Researcher: The target is 4a-hydroxytetrahydrobiopterin dehydratase from Bacillaceae.

Target sequence: MILTKEEVEANIQDSQGWELSGEKWITKTYHLPTFPKAIQFVNSVADLAELRDHHPHITIDHKNVTIALSTLDEGGLTQKDFESAHAYDETSKKFM

Starting nanobody, numbered sequentially like the target: QVQLVESGGGLAQAGGSLRLSCAASGRTFSVSIHAWFRQPPGKEREFVAAGNWRTGRTYYADSVKGRFTISRDNAKNTVYLQMNSLKPEDTAVYYCAAAGRFIRFSAEGYDYWGQGTQVTVSS

Here is the predicted structure of the unmutated complex.
Amino acid sequence: MILTKEEVEANIQDSQGWELSGEKWITKTYHLPTFPKAIQFVNSVADLAELRDHHPHITIDHKNVTIALSTLDEGGLTQKDFESAHAYDETSKKFM
Amino acid sequence: QVQLVESGGGLAQAGGSLRLSCAASGRTFSVSIHAWFRQPPGKEREFVAAGNWRTGRTYYADSVKGRFTISRDNAKNTVYLQMNSLKPEDTAVYYCAAAGRFIRFSAEGYDYWGQGTQVTVSS
């Protein structure tokens, strides 16, 4: 189910480092200590995306990884986007 | 898995106060979101207040902001709704609800519900 604007704002406030981009995306940039750690993090994100059947846009700029999430087939943000954001935050701790 | 039991409802005069309690039992560690909803006579269940106890943030429907306060006593696994400056429009069955991690302002976002407690505010 598409989240309301108010629900999106509330869940962003509860998701440290995640920001609204336009109306339909949330994004976060992770600053990994080294390029190999950034790649390891991305591989972990890929595994989670497959398990959750929900895939982000990923940009890798040296040791900085930007993740963007949306539920495009529903036309906006859903709880799946915030669930994935949380899972990515949790797995990022392994590579910091 | 989580059981919720409301108490503290009853009859109040306009301008008065009541405090509702929601005692939680079971696997309470699995939920970090608690909310209060209400159902006025002849109307759909509507959002009142919510708390995310992992972050400490609270959220209120516009109609209750400044008058109602949601809080939690972690030691007692009990969530409260302090209702001040009560109005006849606050008359409703009040429900406690809980969810794992993510805030919703609609009923379908909540996994666990109490039985409800009646609040009646006379003018």

Modeller: All structures here, and all verdicts on whether binding rises, falls or holds, are computed rather than measured.

Researcher: With the starting design as the reference, is N52E in the binder's CDR2 likely to make it stickier toward the target?

Modeller: No, likely less sticky. The binder's N52 forms a hydrogen bond with the target's D14. Glutamate instead puts a negative charge beside that aspartate, and the binder's T55 stops resting against it. Repulsion is the probable cause.

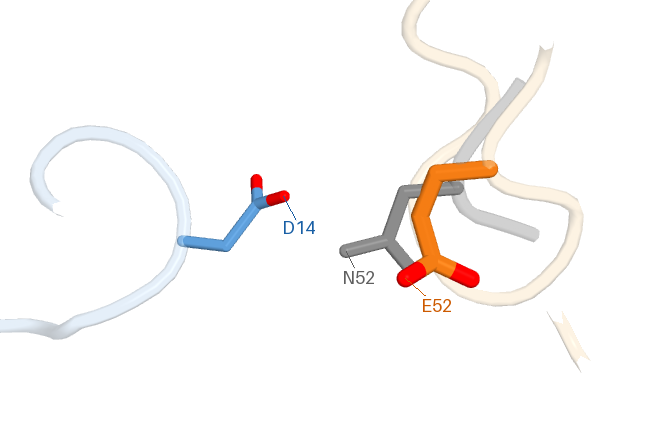
N52E beside D14, with the old side chain gray, the new one orange and target residues blue. The close-ups each come from a single predicted structure, whose polar contacts are dashed; the discussion ignores those that don't recur across predictions.

Researcher: Would the Y59F variant, also in CDR2, bind less well than the reference?

Modeller: No, it is predicted to bind about as well. Either ring lies against the target's A10, so the hydroxyl seems dispensable in this design. The reference keeps tyrosine.

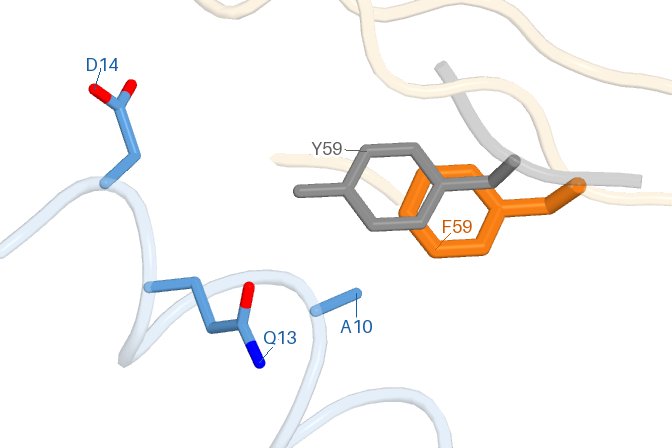
Y59F with the target's A10, Q13 and D14.

Researcher: R104M with F105R, in CDR3: keep or toss?

Modeller: Toss; predicted binding worsens sharply. The binder's R104 lies against the target's L3 and E7 and forms a salt bridge with E7. Its neighbour F105 covers the target's E6 and E7 and makes a backbone hydrogen bond to E7. The variant has no reliable placement on the target, and the blame cannot be divided between the replacements.

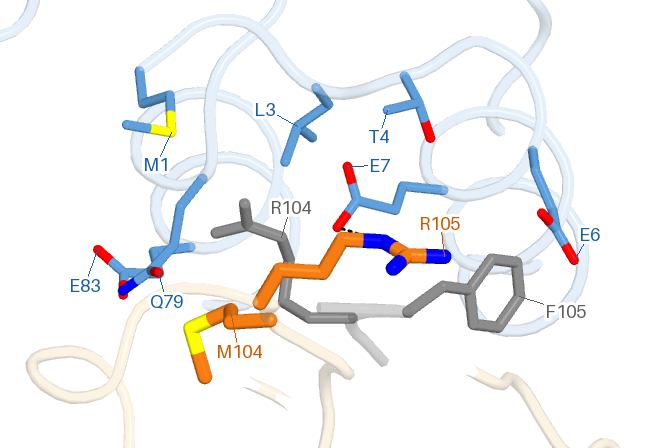
R104M and F105R near the target's L3, E6 and E7.

Researcher: Is the interaction likely to be reinforced by T55E in CDR2 together with R101E in CDR3?

Modeller: No, likely badly undermined. The binder's T55 touches and hydrogen-bonds to the target's D14, and its R101 does the same with the target's H86. No dependable bound structure emerges for the variant. Adding two acids against an acidic surface may be the trouble, though neither is isolated here.

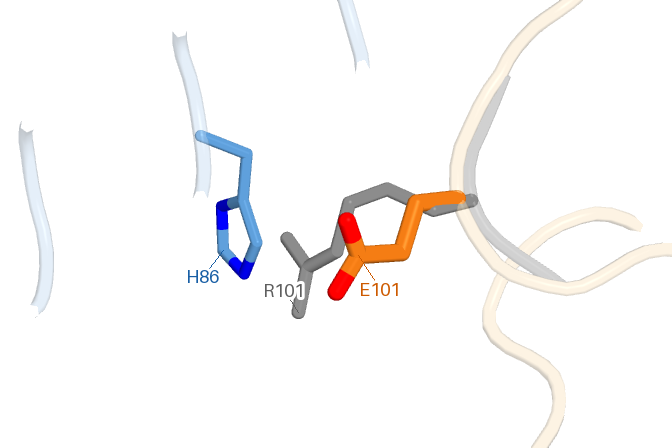
R101E with the target's H86.

Researcher: Is F105K alone likely to make the binder stickier?

Modeller: No, likely far less sticky, and its position on the target becomes uncertain. Lysine might seem a natural partner for the target's E6 and E7, but glutamates also have nonpolar stems. A flat ring presumably covers them in a way that a flexible, charged chain cannot.

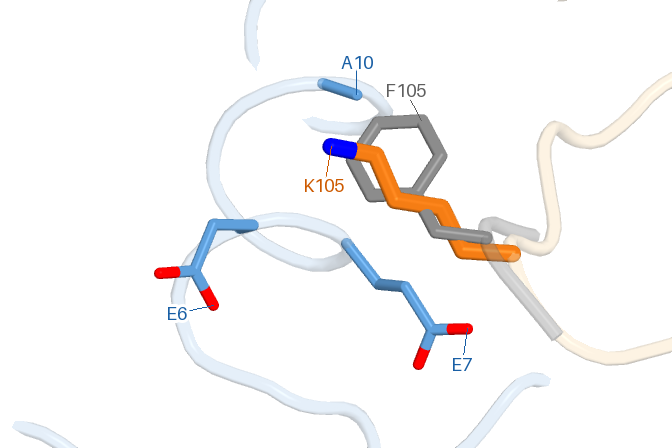
F105K with the target's E6, E7 and A10.

Researcher: Would the I103H variant, in CDR3, bind less well than the reference?

Modeller: Yes, less well by prediction. The backbone hydrogen bond to the target's N11 survives, but histidine leaves the target's A10 for Q79 and E83. The binder's F102 shifts the opposite way, giving up the target's Q79, F82 and E83 for A10. That rearrangement apparently costs more than is regained by a new salt bridge from the binder's R54 to the target's D14.

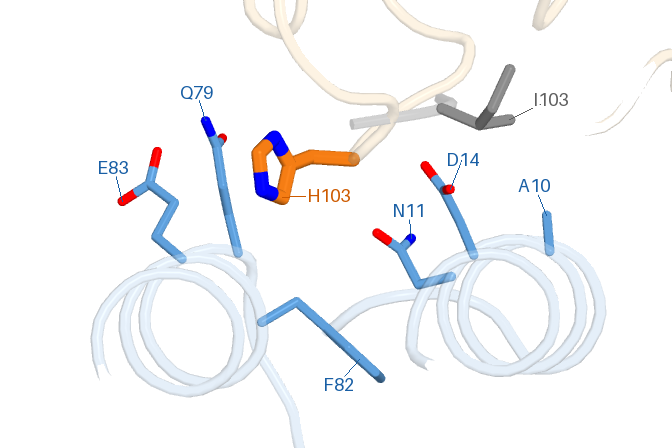
I103H among the target's A10, N11, Q79, F82 and E83.

Researcher: N52H: keep or toss?

Modeller: Either; predicted binding is essentially unaffected. Histidine preserves the hydrogen bond to the target's D14 and also leans against it. A hydrogen bond donor without negative charge seems sufficient here. The reference retains asparagine.

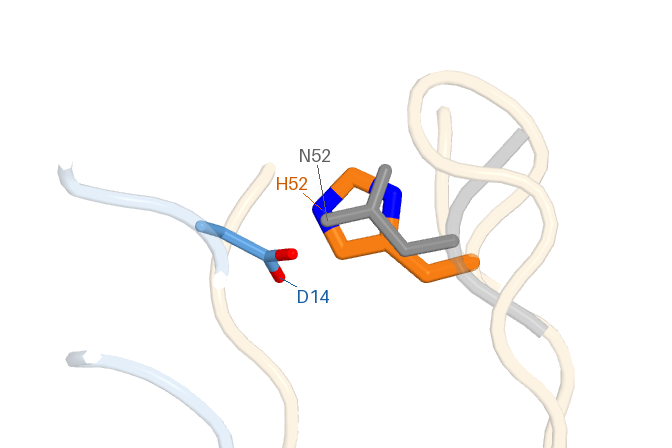
N52H beside the target's D14.

Researcher: Is the interaction likely to be reinforced by F105I?

Modeller: No, likely undermined. Where phenylalanine sat over the target's E6 and E7, the isoleucine variant yields no trustworthy arrangement to inspect. Since isoleucine is also hydrophobic, I infer that shape matters too.

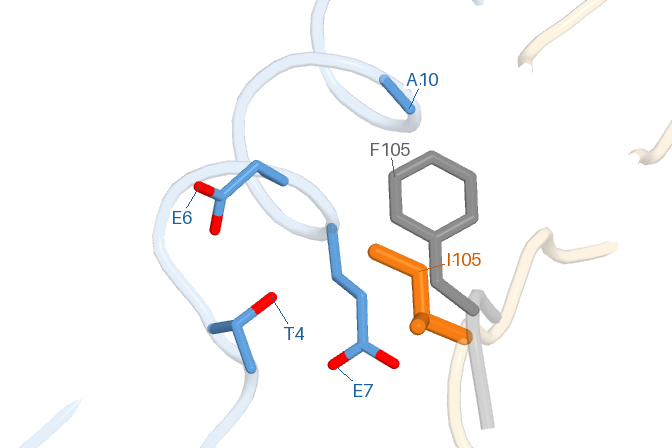
F105I with the target's T4, E6, E7 and A10.

Researcher: Are Y59H and F105G together likely to make the binder stickier?

Modeller: No, likely much less sticky, with no convincing bound position. Histidine puts a smaller, more polar ring where tyrosine met the target's A10, and glycine removes the side chain covering E6 and E7. The earlier results cast suspicion on the glycine, but this pair cannot prove it responsible.

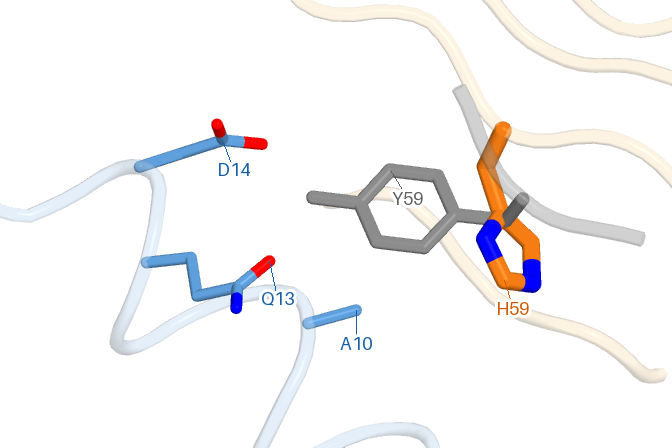
Y59H with the target's A10, Q13 and D14.

Researcher: Would the R104D variant bind less well than the reference?

Modeller: Yes, it is expected to bind far less well, and the complex cannot be modelled with confidence. Aspartate cannot form arginine's salt bridge with the target's E7 and may repel it. It also lacks the long stem that could lie along the target's L3.

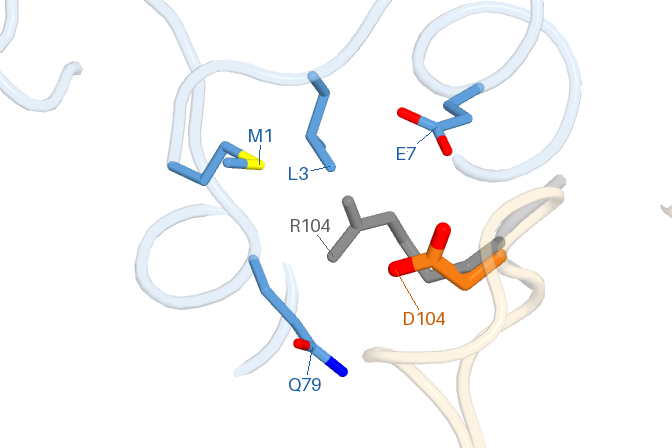
R104D with the target's M1, L3, E7 and Q79.

Researcher: R54N, in CDR2: keep or toss?

Modeller: Either; computed binding hardly changes. The binder's R54 only grazes the target's D14 in this reference, and asparagine makes no lasting contact, so there seems little to lose. Arginine stays.

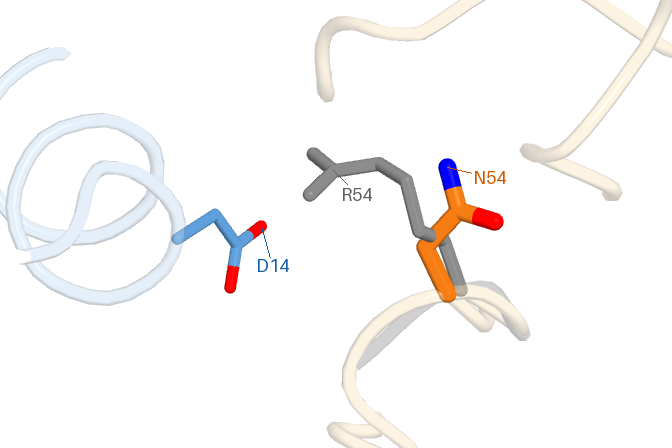
R54N near the target's D14.

Researcher: Is the interaction likely to be reinforced by R104K?

Modeller: No, likely severely undermined, again without a credible bound structure. Lysine keeps the positive charge, so charge alone appears insufficient. Arginine's broad, flat guanidinium group and longer reach may be what let it pair with the target's E7 while touching L3.

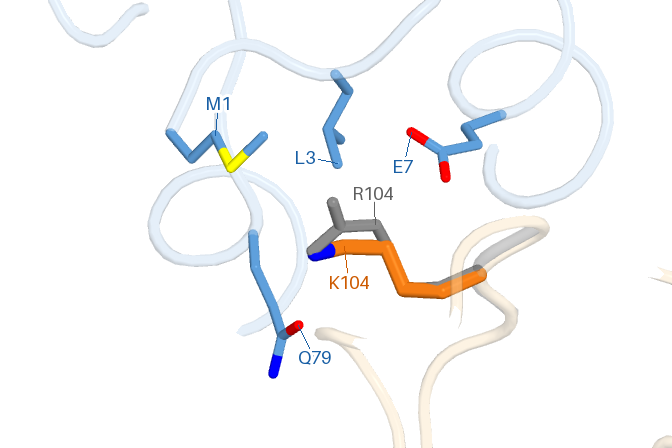
R104K with the target's M1, L3, E7 and Q79.

Researcher: Are H34M in CDR1 and R57Q in CDR2 together likely to make the binder stickier?

Modeller: Yes, likely stickier, and this variant becomes the reference. Binder position 34 has no persistent target contact with either residue. The binder's R57 lay against the target's Q13 and formed a salt bridge with D14, whereas glutamine only brushes Q13. The binder's R54 now takes over the bridge to D14, and its Y59 gains a hydrogen bond to Q13. That reorganization may help, but neither replacement can be credited alone.

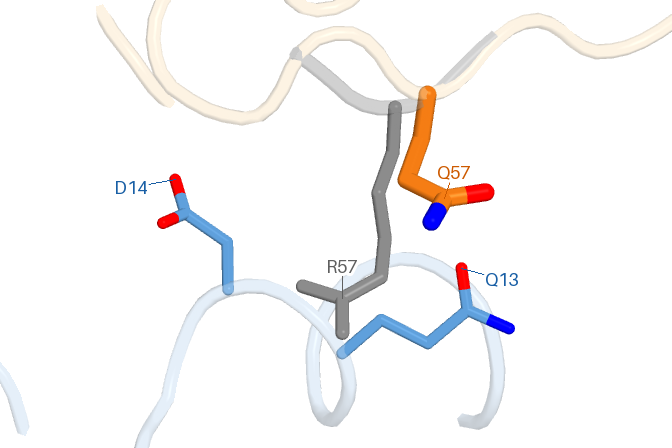
R57Q with the target's Q13 and D14.

Researcher: Would the F105Y variant bind less well than this new reference?

Modeller: Yes, far less well in the prediction. Tyrosine keeps the contacts with the target's E6 and E7, including the backbone hydrogen bond. Elsewhere, the binder's R54 loses its bridge to the target's D14, while its N52 and T55 gain contacts there. The binder's Y59 trades its hydrogen bond to the target's Q13 for one to the A10 backbone. These exchanges do not readily explain so large a drop.

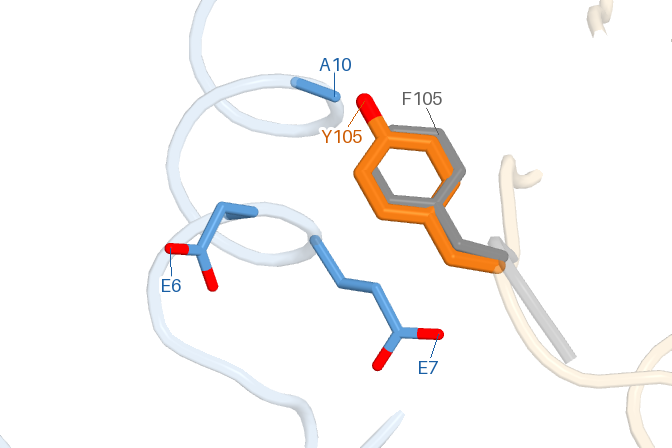
F105Y with the target's E6, E7 and A10.

Researcher: F105L: keep or toss?

Modeller: Toss; modelled binding worsens greatly, and the binder has no well-defined position. Leucine is nonpolar but lacks the flat face that lay over the target's E6 and E7. With tyrosine faring badly too, the site seems to favor phenylalanine specifically.

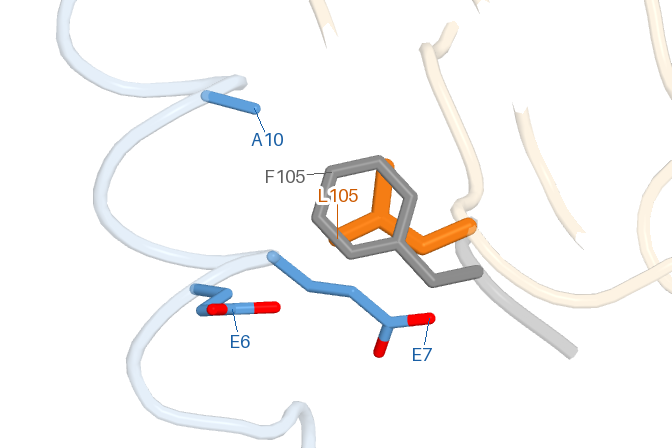
F105L with the target's E6, E7 and A10.

Researcher: Is the interaction likely to be reinforced by F102I, in CDR3?

Modeller: Yes, likely reinforced, so it joins the reference. Phenylalanine touched the target's Q79, F82, E83 and H86, and isoleucine keeps all but H86. The binder's neighbouring R101 gains a salt bridge to the target's D14 and a hydrogen bond to its backbone. The smaller side chain may give that arginine room to settle.

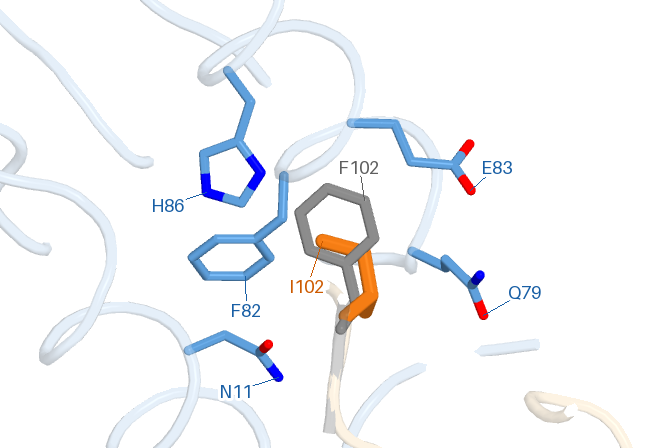
F102I with the target's Q79, F82, E83 and H86.

Researcher: Is N52D likely to make the binder stickier?

Modeller: No, likely far less sticky. Asparagine makes only glancing contact with the target's D14 in this reference, but aspartate brings a like charge close to it, and the binder's T55 loses its contact there. As with glutamate, repulsion is the plausible explanation.

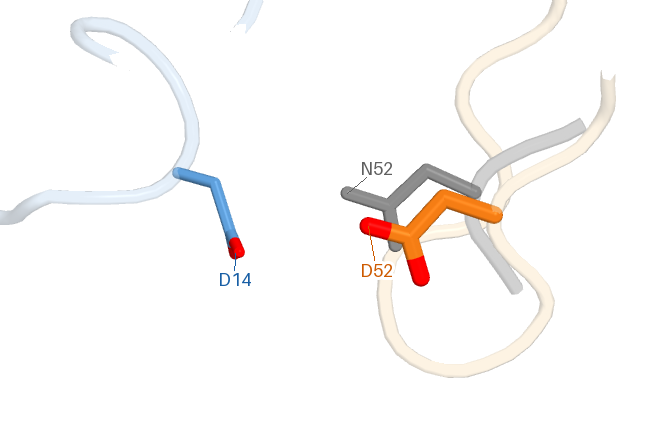
N52D beside the target's D14.

Researcher: Would the T55I variant bind less well than the reference?

Modeller: No, it is predicted to bind better and is carried forward. In this reference, threonine rests against the target's D14 without a hydrogen bond. Isoleucine keeps that contact and reaches the target's Q13 too. It probably covers more of their carbon-rich portions at little cost in polar bonding.

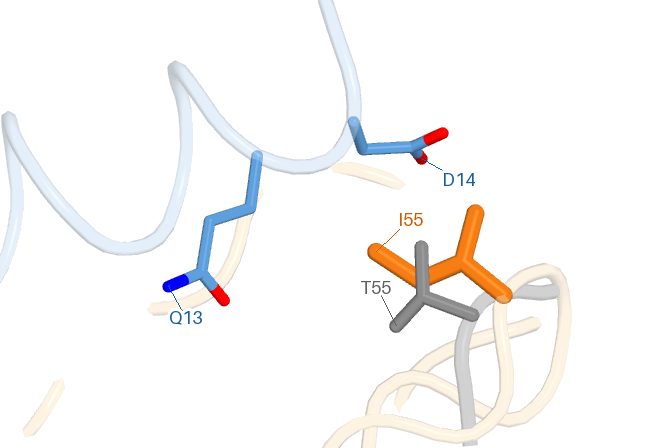
T55I with the target's Q13 and D14.

Researcher: R101I: keep or toss?

Modeller: Toss; predicted binding falls steeply. Arginine linked the target's D14 and H86 through a salt bridge and hydrogen bonds, whereas isoleucine only rests against E83 and H86. The binder's R54 also leaves the target's D14 for H86, and its I55 and Y59 lose their hold on Q13. New contacts from the binder's N52 to the target's D14, and from its Y59 to the A10 backbone, apparently cannot compensate.

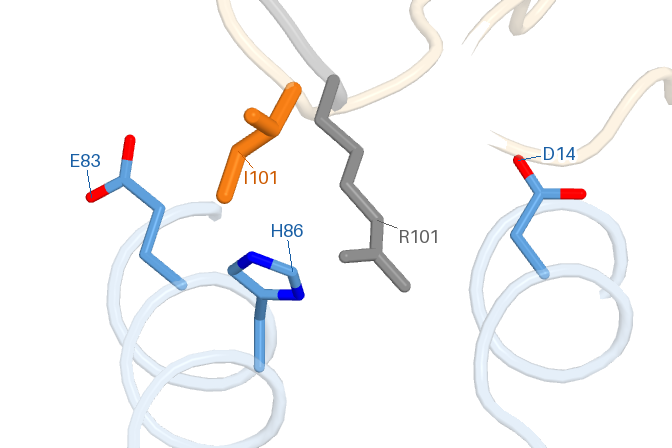
R101I with the target's D14, E83 and H86.

Researcher: Which design comes out best overall?

Modeller: The one carrying H34M, T55I, R57Q and F102I. It is predicted to bind far better than the start, with a confidently modelled interface.

Final sequence: QVQLVESGGGLAQAGGSLRLSCAASGRTFSVSIMAWFRQPPGKEREFVAAGNWRIGQTYYADSVKGRFTISRDNAKNTVYLQMNSLKPEDTAVYYCAAAGRIIRFSAEGYDYWGQGTQVTVSS

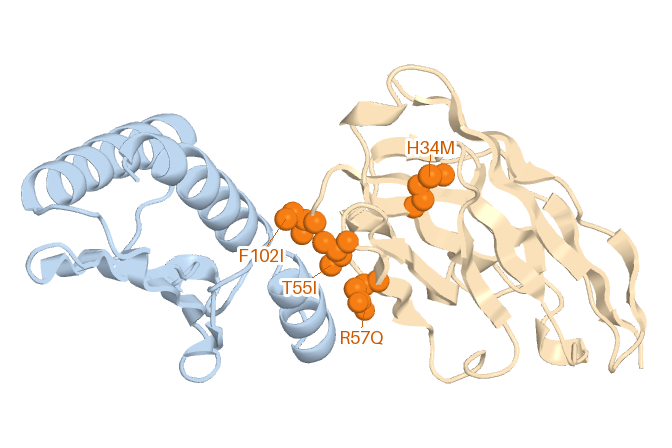
The final complex, with the target pale blue, the binder pale orange and side chains that differ from the start as orange spheres.

Researcher: What does this target want from a binder?

Modeller: The predictions favor a CDR3 closely fitted to its acidic, largely helical surface. They want phenylalanine at binder position 105, over the target's E6 and E7, and arginine at 104, against L3 and E7. Arginine at binder position 101 links the target's D14 and H86. Isoleucine suits both 102, against the target's Q79, F82 and E83, and 103, against A10.

In CDR2, they favor surrounding the target's D14 with an uncharged donor at binder position 52 and isoleucine at 55, which also reaches Q13. The binder's R54 adds a salt bridge to D14, though it was dispensable before that bridge formed. An aromatic ring at binder position 59 covers the target's A10. Methionine at 34 and glutamine at 57 are supported only as a pair.

The predictions argue against acids near the target's D14 or E7, histidine at binder position 103, and giving up the arginine at 101. Even conservative replacements, such as lysine at 104 or tyrosine at 105, are expected to cost a great deal of binding.